The target is ribose 5-phosphate isomerase from Clostridium.

Target sequence: MNYFTNSKYENIIKLLCKYKGLSEYEIIKIMGDNECRYLLFLLLRKYNCIEIENLKKDFNINDYEGICNNIEEAEKKLLLNKKIRDMFFEAGEILDNIK

Starting nanobody, numbered sequentially along the chain: AVQLQASGGGFVQPGGSLRLSCAASGFDIDFDNMGWFRQAPGKEREFVSAISFKKSITYYADSVKGRFTISRDNSKNTVYLQMNSLRAEDTATYYCARELFVVPGLPITVALVDVWGQGTQVTVSS

Structure prediction before any mutation:
């Protein structure tokens, strides 16, 4: 009998925390690191994990406009910044292989 | 499950019009770039039109500019392609798609599509 222990949302958060050496109690600090913040929103969109209640609880993002602004900024940075592009595609490969 | 369901294809005479619909499930198109591609027999799948998520900026292949109009209705989670002044060369299977990125000045290609819909056939003949 095997069950999933973590949601895709939680796995995205764990991966970003791992990238920056953050504990599970420091996830709000993801918003204070631009690279992490950009990756957060691109990965949440890719994996269909954008839910306002989660973002409100974990990151103090309270409306659709805040979500959309972060995604728009992240798209621009991904295009212009090879490091962010490489991290995004690497993160996607890791997340696709979690069982 | 994430799905895109295209519909609205059919037979039409040259100069005619059709409206394609693409209903999304499993995600909100509010946050996604959406588009249309087409594939004629014996040809590679090619870009037709796209619409960005936030500002609804629209993009068109040169071959369809002025004849086709892409739009979205986020309340219905649906994207549309209004096709006017149809020509024989518009005959193809049309596919709805979710694009990872849509940016002004850059080519929109199949390589950045992460979700494909089922195709709907459009046939333009006299």
């Amino acid at each position: 009998m095997n069950y999933f222990t973590n949601s895709k949302y939680e796995n995205i958060i764990k991966l970003l925390c791992k990238y920056k050496g953050l504990s599970e109690y420091e996830i709000i600090k993801i918003m204070g690191d631009n690279e992490c913040r950009y990756l957060l929103f691109l990965l949440l969109r890719k994996y269909n994990c954008i839910e306002i209640e989660n973002l409100k609880k974990d990151f103090n993002i309270n409306d659709y406009e805040g979500i959309c602004n972060n995604i728009e900024e992240a798209e621009k940075k991904l295009l212009l910044n090879k490091k962010i592009r490489d991290m995004f595609f690497e993160a996607g490969e890791i997340l696709d292989n979690i069982k | 499950a994430v799905q895109l369901q295209a519909s609205g294809g059919g037979f039409v005479q040259p100069g005619g019009s059709l409206r394609l619909s693409c209903a999304a499930s499993g995600f909100d198109i509010d946050f996604d770039n959406m588009g249309w591609f087409r594939q004629a027999p014996g040809k590679e799948r090619e870009f037709v039109s796209a619409i960005s998520f936030k500002k609804s900026i629209t993009y068109y292949a040169d071959s369809v500019k002025g004849r086709f109009t892409i739009s979205r209705d986020n309340s219905k989670n649906t994207v549309y392609l209004q096709m006017n002044s149809l020509r024989a060369e518009d005959t193809a299977t049309y596919y709805c798609a979710r694009e990872l990125f849509v940016v002004p000045g850059l080519p929109i290609t199949v390589a950045l599509v992460d979700v494909w819909g089922q195709g709907t056939q459009v046939t333009v003949s006299s």

All structures described here are computed models, and the binding outcomes drawn from them are predictions rather than measurements.

## Mutant 1: F31Y

F31Y adds a hydroxyl to Phe31 in the binder's CDR1. This residue rests against target Ile50, Tyr64, Ile67, Cys68 and Ile71, while its backbone hydrogen-bonds to target Arg45. Predicted affinity decreases, and the starting design remains the baseline. The mutant cannot be placed reliably on the target, so its contacts are unknown. A likely explanation is that this largely nonpolar pocket offers the hydroxyl neither room nor a suitable partner.

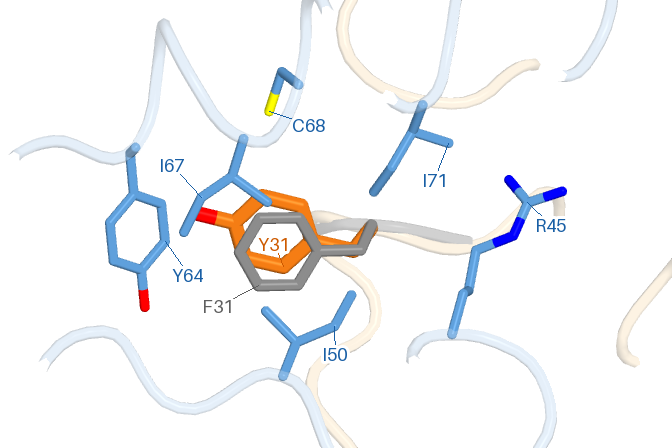
F31Y laid onto the baseline pose, with the old side chain in gray, the new one in orange, and target Arg45, Ile50, Tyr64, Ile67, Cys68 and Ile71 in blue. Throughout, dashed lines are the polar contacts of just the one model drawn; the text counts only contacts that most of the models share.

## Mutant 2: D32E

Asp32, the next residue in CDR1, lies against target Arg45, and D32E lengthens it by a methylene while keeping its charge. The result is a decrease in predicted affinity, so Asp32 stays. No dependable model of the complex emerges. An acid beside an arginine looks favorable, but carrying the charge farther from the backbone may put it where it is poorly paired or poorly solvated.

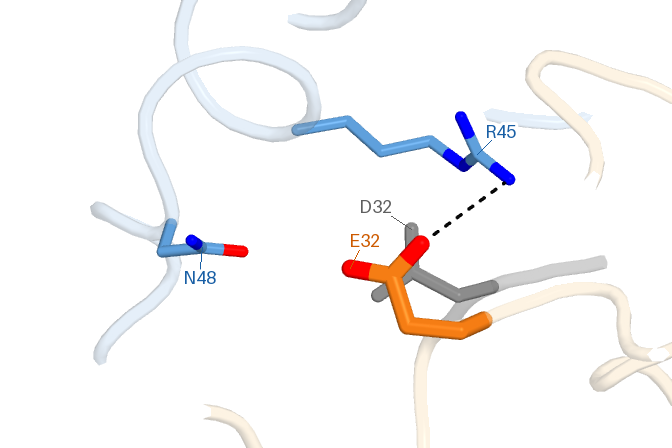
D32E beside target Arg45 and Asn48.

## Mutant 3: D28T

D28T replaces an acid with a small, neutral side chain at a CDR1 position that has no persistent contact with the target. Predicted affinity increases, and the substitution enters the baseline. Thr28 makes no lasting contact in this model either, but binder Phe31 now also leans on target Arg45. The benefit is therefore probably indirect, arising from a change in the loop's conformation or from removal of its charge.

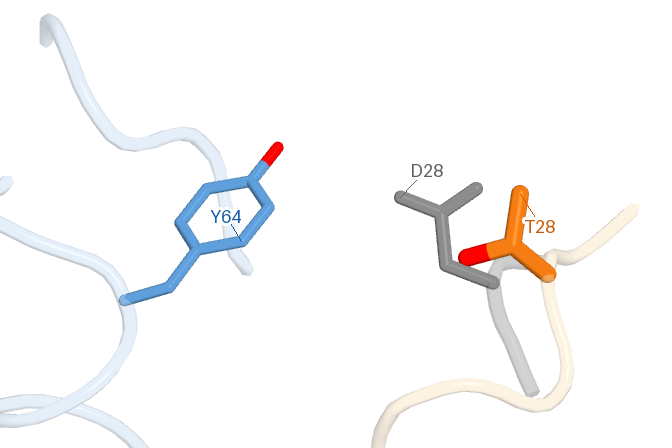
D28T shown with target Tyr64.

## Mutant 4: K54V

In CDR2, Lys54 hydrogen-bonds to target Asn69 and lies along target Glu72, with which it forms a salt bridge. K54V puts a short, branched hydrocarbon in its place. Predicted affinity decreases sharply, and the substitution is dropped. Although the mutant's binding mode is uncertain, valine can supply neither a charge nor a side-chain hydrogen bond, which plausibly makes it a poor match for this polar, acidic face of the target helix.

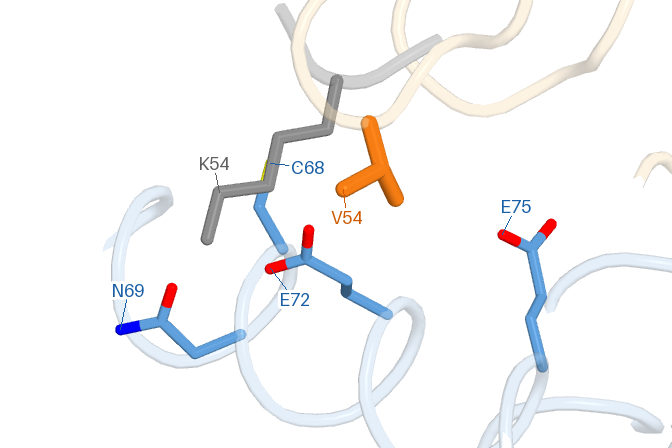
K54V laid onto the baseline pose, with target Cys68, Asn69, Glu72 and Glu75.

## Mutant 5: K54R

K54R exchanges the same lysine, the partner of target Asn69 and Glu72, for a longer basic residue. An increase in predicted affinity follows, and Arg54 joins Thr28 in the baseline. The arginine keeps the lysine's interactions, adds a salt bridge to target Glu65 and touches target Cys68. Its broad guanidinium group can donate hydrogen bonds in several directions, which probably lets it span glutamates about two helical turns apart.

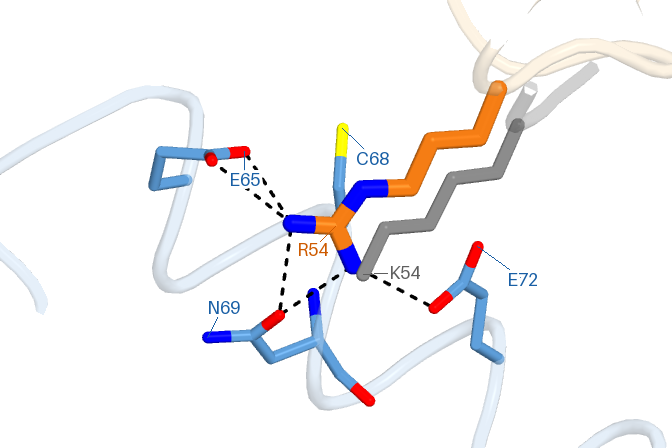
K54R with target Glu65, Cys68, Asn69 and Glu72.

## Mutant 6: N33H

Asn33 of CDR1 forms a hydrogen bond with target Glu75, and N33H replaces its amide with an imidazole ring. Predicted affinity is essentially unchanged, so the baseline keeps asparagine. His33 also bonds to Glu75, while binder Phe101 loses its contact with that glutamate. Histidine appears to be an adequate alternative donor whose extra bulk brings no net advantage.

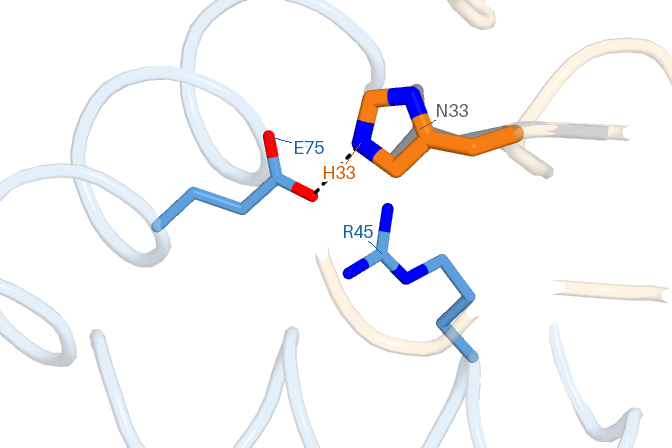
N33H near target Arg45 and Glu75.

## Mutant 7: R98Q

At the base of CDR3, Arg98 hydrogen-bonds to the backbone of target Lys46 and to target Asn48 in the adjoining loop. R98Q makes the side chain shorter and neutral. There is a large decrease in predicted affinity, and Arg98 is retained. Gln98 still bonds to Asn48 but no longer to the Lys46 backbone. This suggests that the backbone bond, or the reach and charge that support it, is an important part of the arginine's contribution.

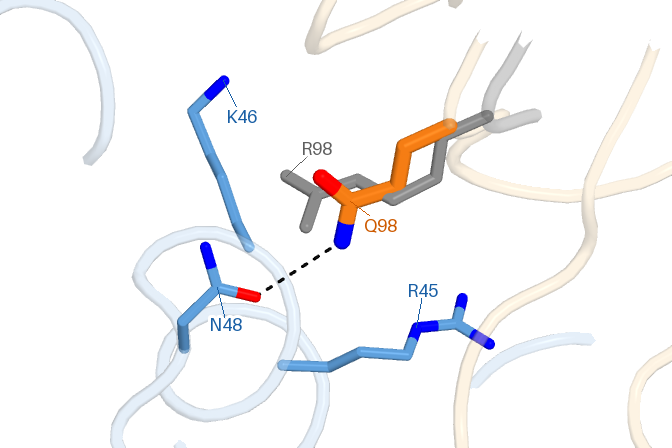
R98Q with target Arg45, Lys46 and Asn48.

## Mutant 8: R54T

R54T places a small hydroxyl-bearing residue where the binder's arginine engages target Glu65, Cys68, Asn69 and Glu72. Predicted affinity decreases steeply, leaving Arg54 in the baseline. The modeled complex is too uncertain to assign contacts. Since threonine fares poorly here, as valine does, polarity alone seems insufficient, and the position probably needs a positive charge on a long side chain.

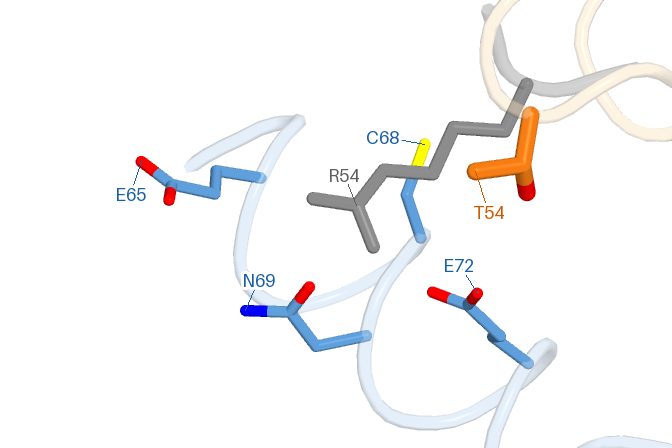
R54T facing target Glu65, Cys68, Asn69 and Glu72.

## Mutant 9: N33R

With N33R, the binder asparagine that bonds to target Glu75 becomes long and positively charged. Predicted affinity decreases greatly, and the substitution is not kept. A salt bridge to Glu75 is chemically conceivable, but no trustworthy pose is obtained. Arginine may be too long for a space that accepts asparagine and histidine, and it may also be repelled by nearby target Arg45.

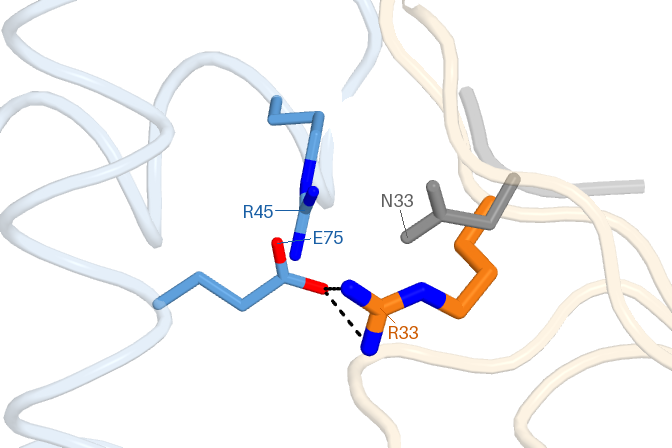
N33R shown with target Arg45 and Glu75.

## Mutant 10: R98S

R98S removes most of the binder side chain that reaches the backbone of target Lys46 and bonds to target Asn48. The decrease in predicted affinity is large, and the baseline stands. The mutant has no well-defined position on the target. Serine is presumably too short to make the arginine's hydrogen bonds, in keeping with the loss seen for glutamine.

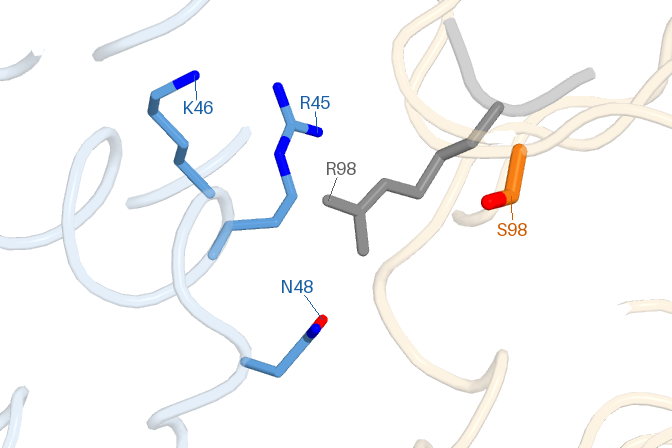
R98S opposite target Arg45, Lys46 and Asn48.

## Mutant 11: R98Y

R98Y sets a large aromatic residue in place of the same arginine, the binder's link to target Lys46 and Asn48. Again predicted affinity decreases strongly, so Arg98 remains. The new contacts cannot be read with confidence, but size evidently does not substitute for arginine. A rigid ring ending in a hydroxyl probably cannot reproduce the bonding geometry of a flexible chain tipped with guanidinium.

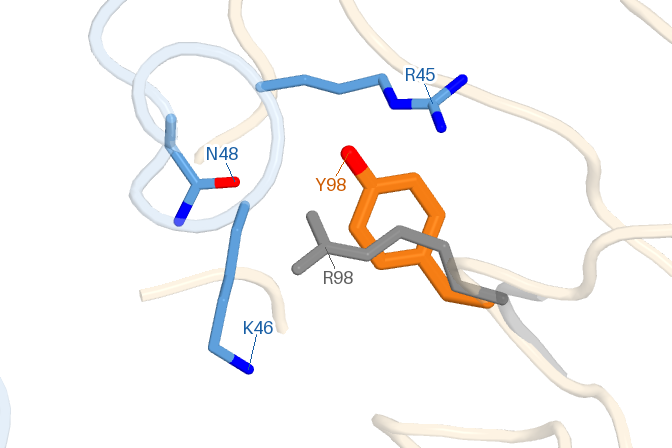
R98Y laid onto the baseline pose, with target Arg45, Lys46 and Asn48.

## Mutant 12: D32S/F53S

D32S/F53S introduces serines into both CDR1 and CDR2. In the baseline, Asp32 touches target Arg45, and Phe53 covers target Cys68, Ile71 and Glu72. Together the substitutions cause a large decrease in predicted affinity, and neither is carried forward. No reliable complex is modeled. Loss of the aromatic surface against the helix is a plausible cause, but neither serine is tested alone, so the effect cannot be assigned to one position.

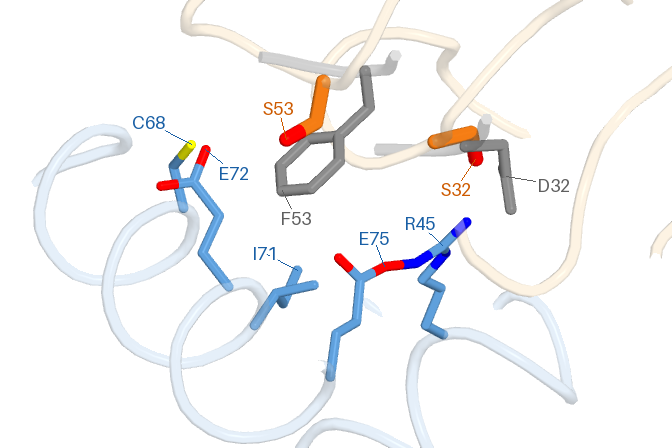
D32S/F53S with target Arg45, Cys68, Ile71, Glu72 and Glu75.

## Mutant 13: F101V

Phe101 in CDR3 sits against target Glu75, Leu78 and Leu79 in the current baseline. F101V keeps the position hydrophobic while reducing its size. Predicted affinity increases greatly, and Val101 is adopted alongside Thr28 and Arg54. In this model the valine touches only Glu75, and binder Leu106 loses its contact with Leu79, so the contacts do not explain the gain. One possibility is that the ring crowds the interface or strains the loop, and valine relieves this.

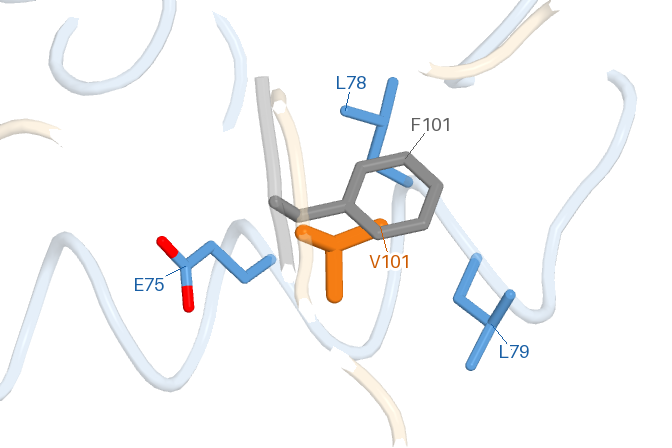
F101V beside target Glu75, Leu78 and Leu79.

## Mutant 14: F27V

F27V applies the same exchange to CDR1, where Phe27 rests on target Asn48. Here predicted affinity decreases sharply, and the phenylalanine is kept. Val27 still touches Asn48, and binder Arg98 is no longer close to the like charge of target Lys46, neither of which accounts for the loss. The ring may cover Asn48 more fully, or support the shape of CDR1 in a way that a short, branched residue cannot.

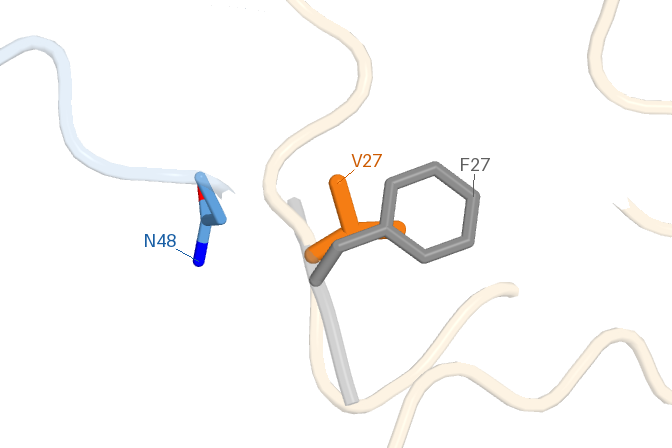
F27V next to target Asn48.

## Mutant 15: D32Q/V103L

D32Q/V103L replaces the CDR1 acid lying against target Arg45 with a longer, neutral amide, and enlarges the CDR3 valine that touches target Leu79. Predicted affinity increases, and both substitutions pass into the baseline.

Gln32 stays against Arg45 and gains a hydrogen bond to its backbone, while Leu103 lies on target Glu72, Glu75 and Lys76 instead of Leu79. Elsewhere in the binder, Thr28 gains a hydrogen bond to target Asn48, Val101 reaches target Leu78, and the Val102 backbone bonds to target Glu75, although Phe31 loses touch with target Cys68. Glutamine can donate a hydrogen bond where the similarly sized glutamate of mutant 2 cannot, and leucine may fit the aliphatic stems of the charged helix residues. Either or both could underlie the increase, as neither is tested separately.

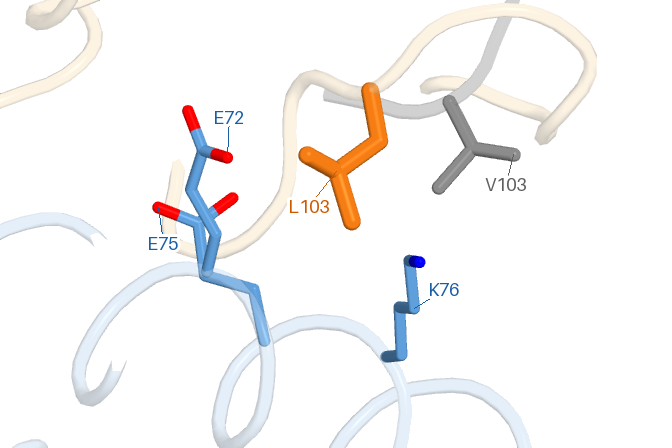
V103L with target Glu72, Glu75 and Lys76, the earlier binder laid onto the new pose.

## Mutant 16: F27E

F27E puts a flexible acid in place of the binder ring that lies on target Asn48. Predicted affinity decreases, and Phe27 stays. Glu27 maintains contact with Asn48, but the backbone of binder Thr28 loses its hydrogen bond to that residue, and binder Leu112 parts from target Phe89. Taken with F27V, this suggests that merely touching Asn48 is not enough, and that the ring helps position the surrounding binder residues.

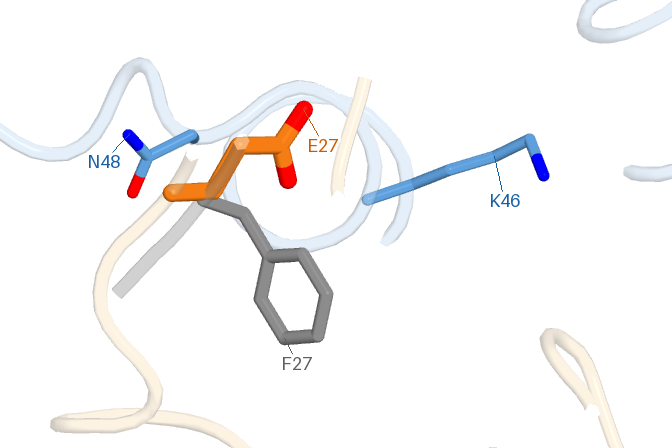
F27E near target Lys46 and Asn48.

## The resulting design

The best design of the series is mutant 15, which carries D28T/D32Q/K54R/F101V/V103L. Its predicted affinity is far higher than that of the starting nanobody, and its interface is modeled with confidence.

Final sequence: AVQLQASGGGFVQPGGSLRLSCAASGFTIDFQNMGWFRQAPGKEREFVSAISFRKSITYYADSVKGRFTISRDNSKNTVYLQMNSLRAEDTATYYCARELVVLPGLPITVALVDVWGQGTQVTVSS

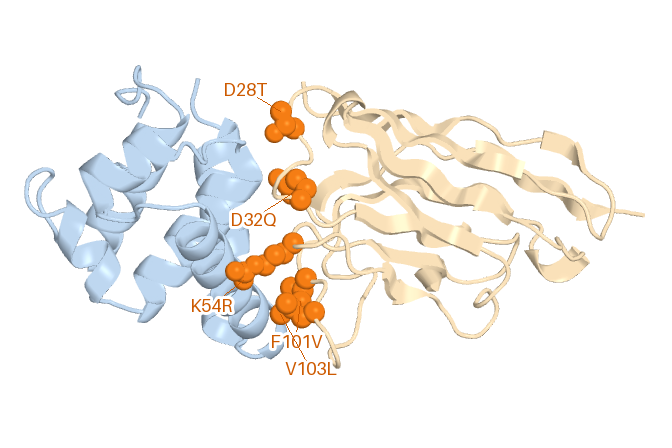
The whole final complex, with the target in pale blue, the binder in pale orange and the side chains that differ from the start as orange spheres.

Along the target helix from Tyr64 to Glu72, the predictions favor aromatic packing beside a long positive charge. Binder Phe31 occupies the nonpolar patch around target Ile50, Tyr64, Ile67 and Ile71, and binder Phe53 covers target Cys68, Ile71 and Glu72. At binder position 54, arginine is preferred to lysine and bridges target Glu65 and Glu72.

Around target Arg45 to Asn48, the models favor donors that reach the backbone, notably binder Arg98, together with phenylalanine at position 27 and threonine rather than aspartate at 28. Target Glu75 is best met by a compact donor, asparagine or histidine, at binder position 33. The surface extending to target Leu78, Leu79, Phe88 and Phe89 is covered by the binder's aliphatic Leu100, Val101, Leu106, Pro107 and Leu112, with valine strongly preferred to phenylalanine at 101. Binder Gln32 and Leu103 are favored as a pair.

In the binder, the predictions argue against tyrosine at 31, glutamate at 32, arginine at 33, short neutral residues at 54 and paired serines at 32 and 53. They likewise disfavor valine or glutamate in place of Phe27, and glutamine, serine or tyrosine in place of Arg98.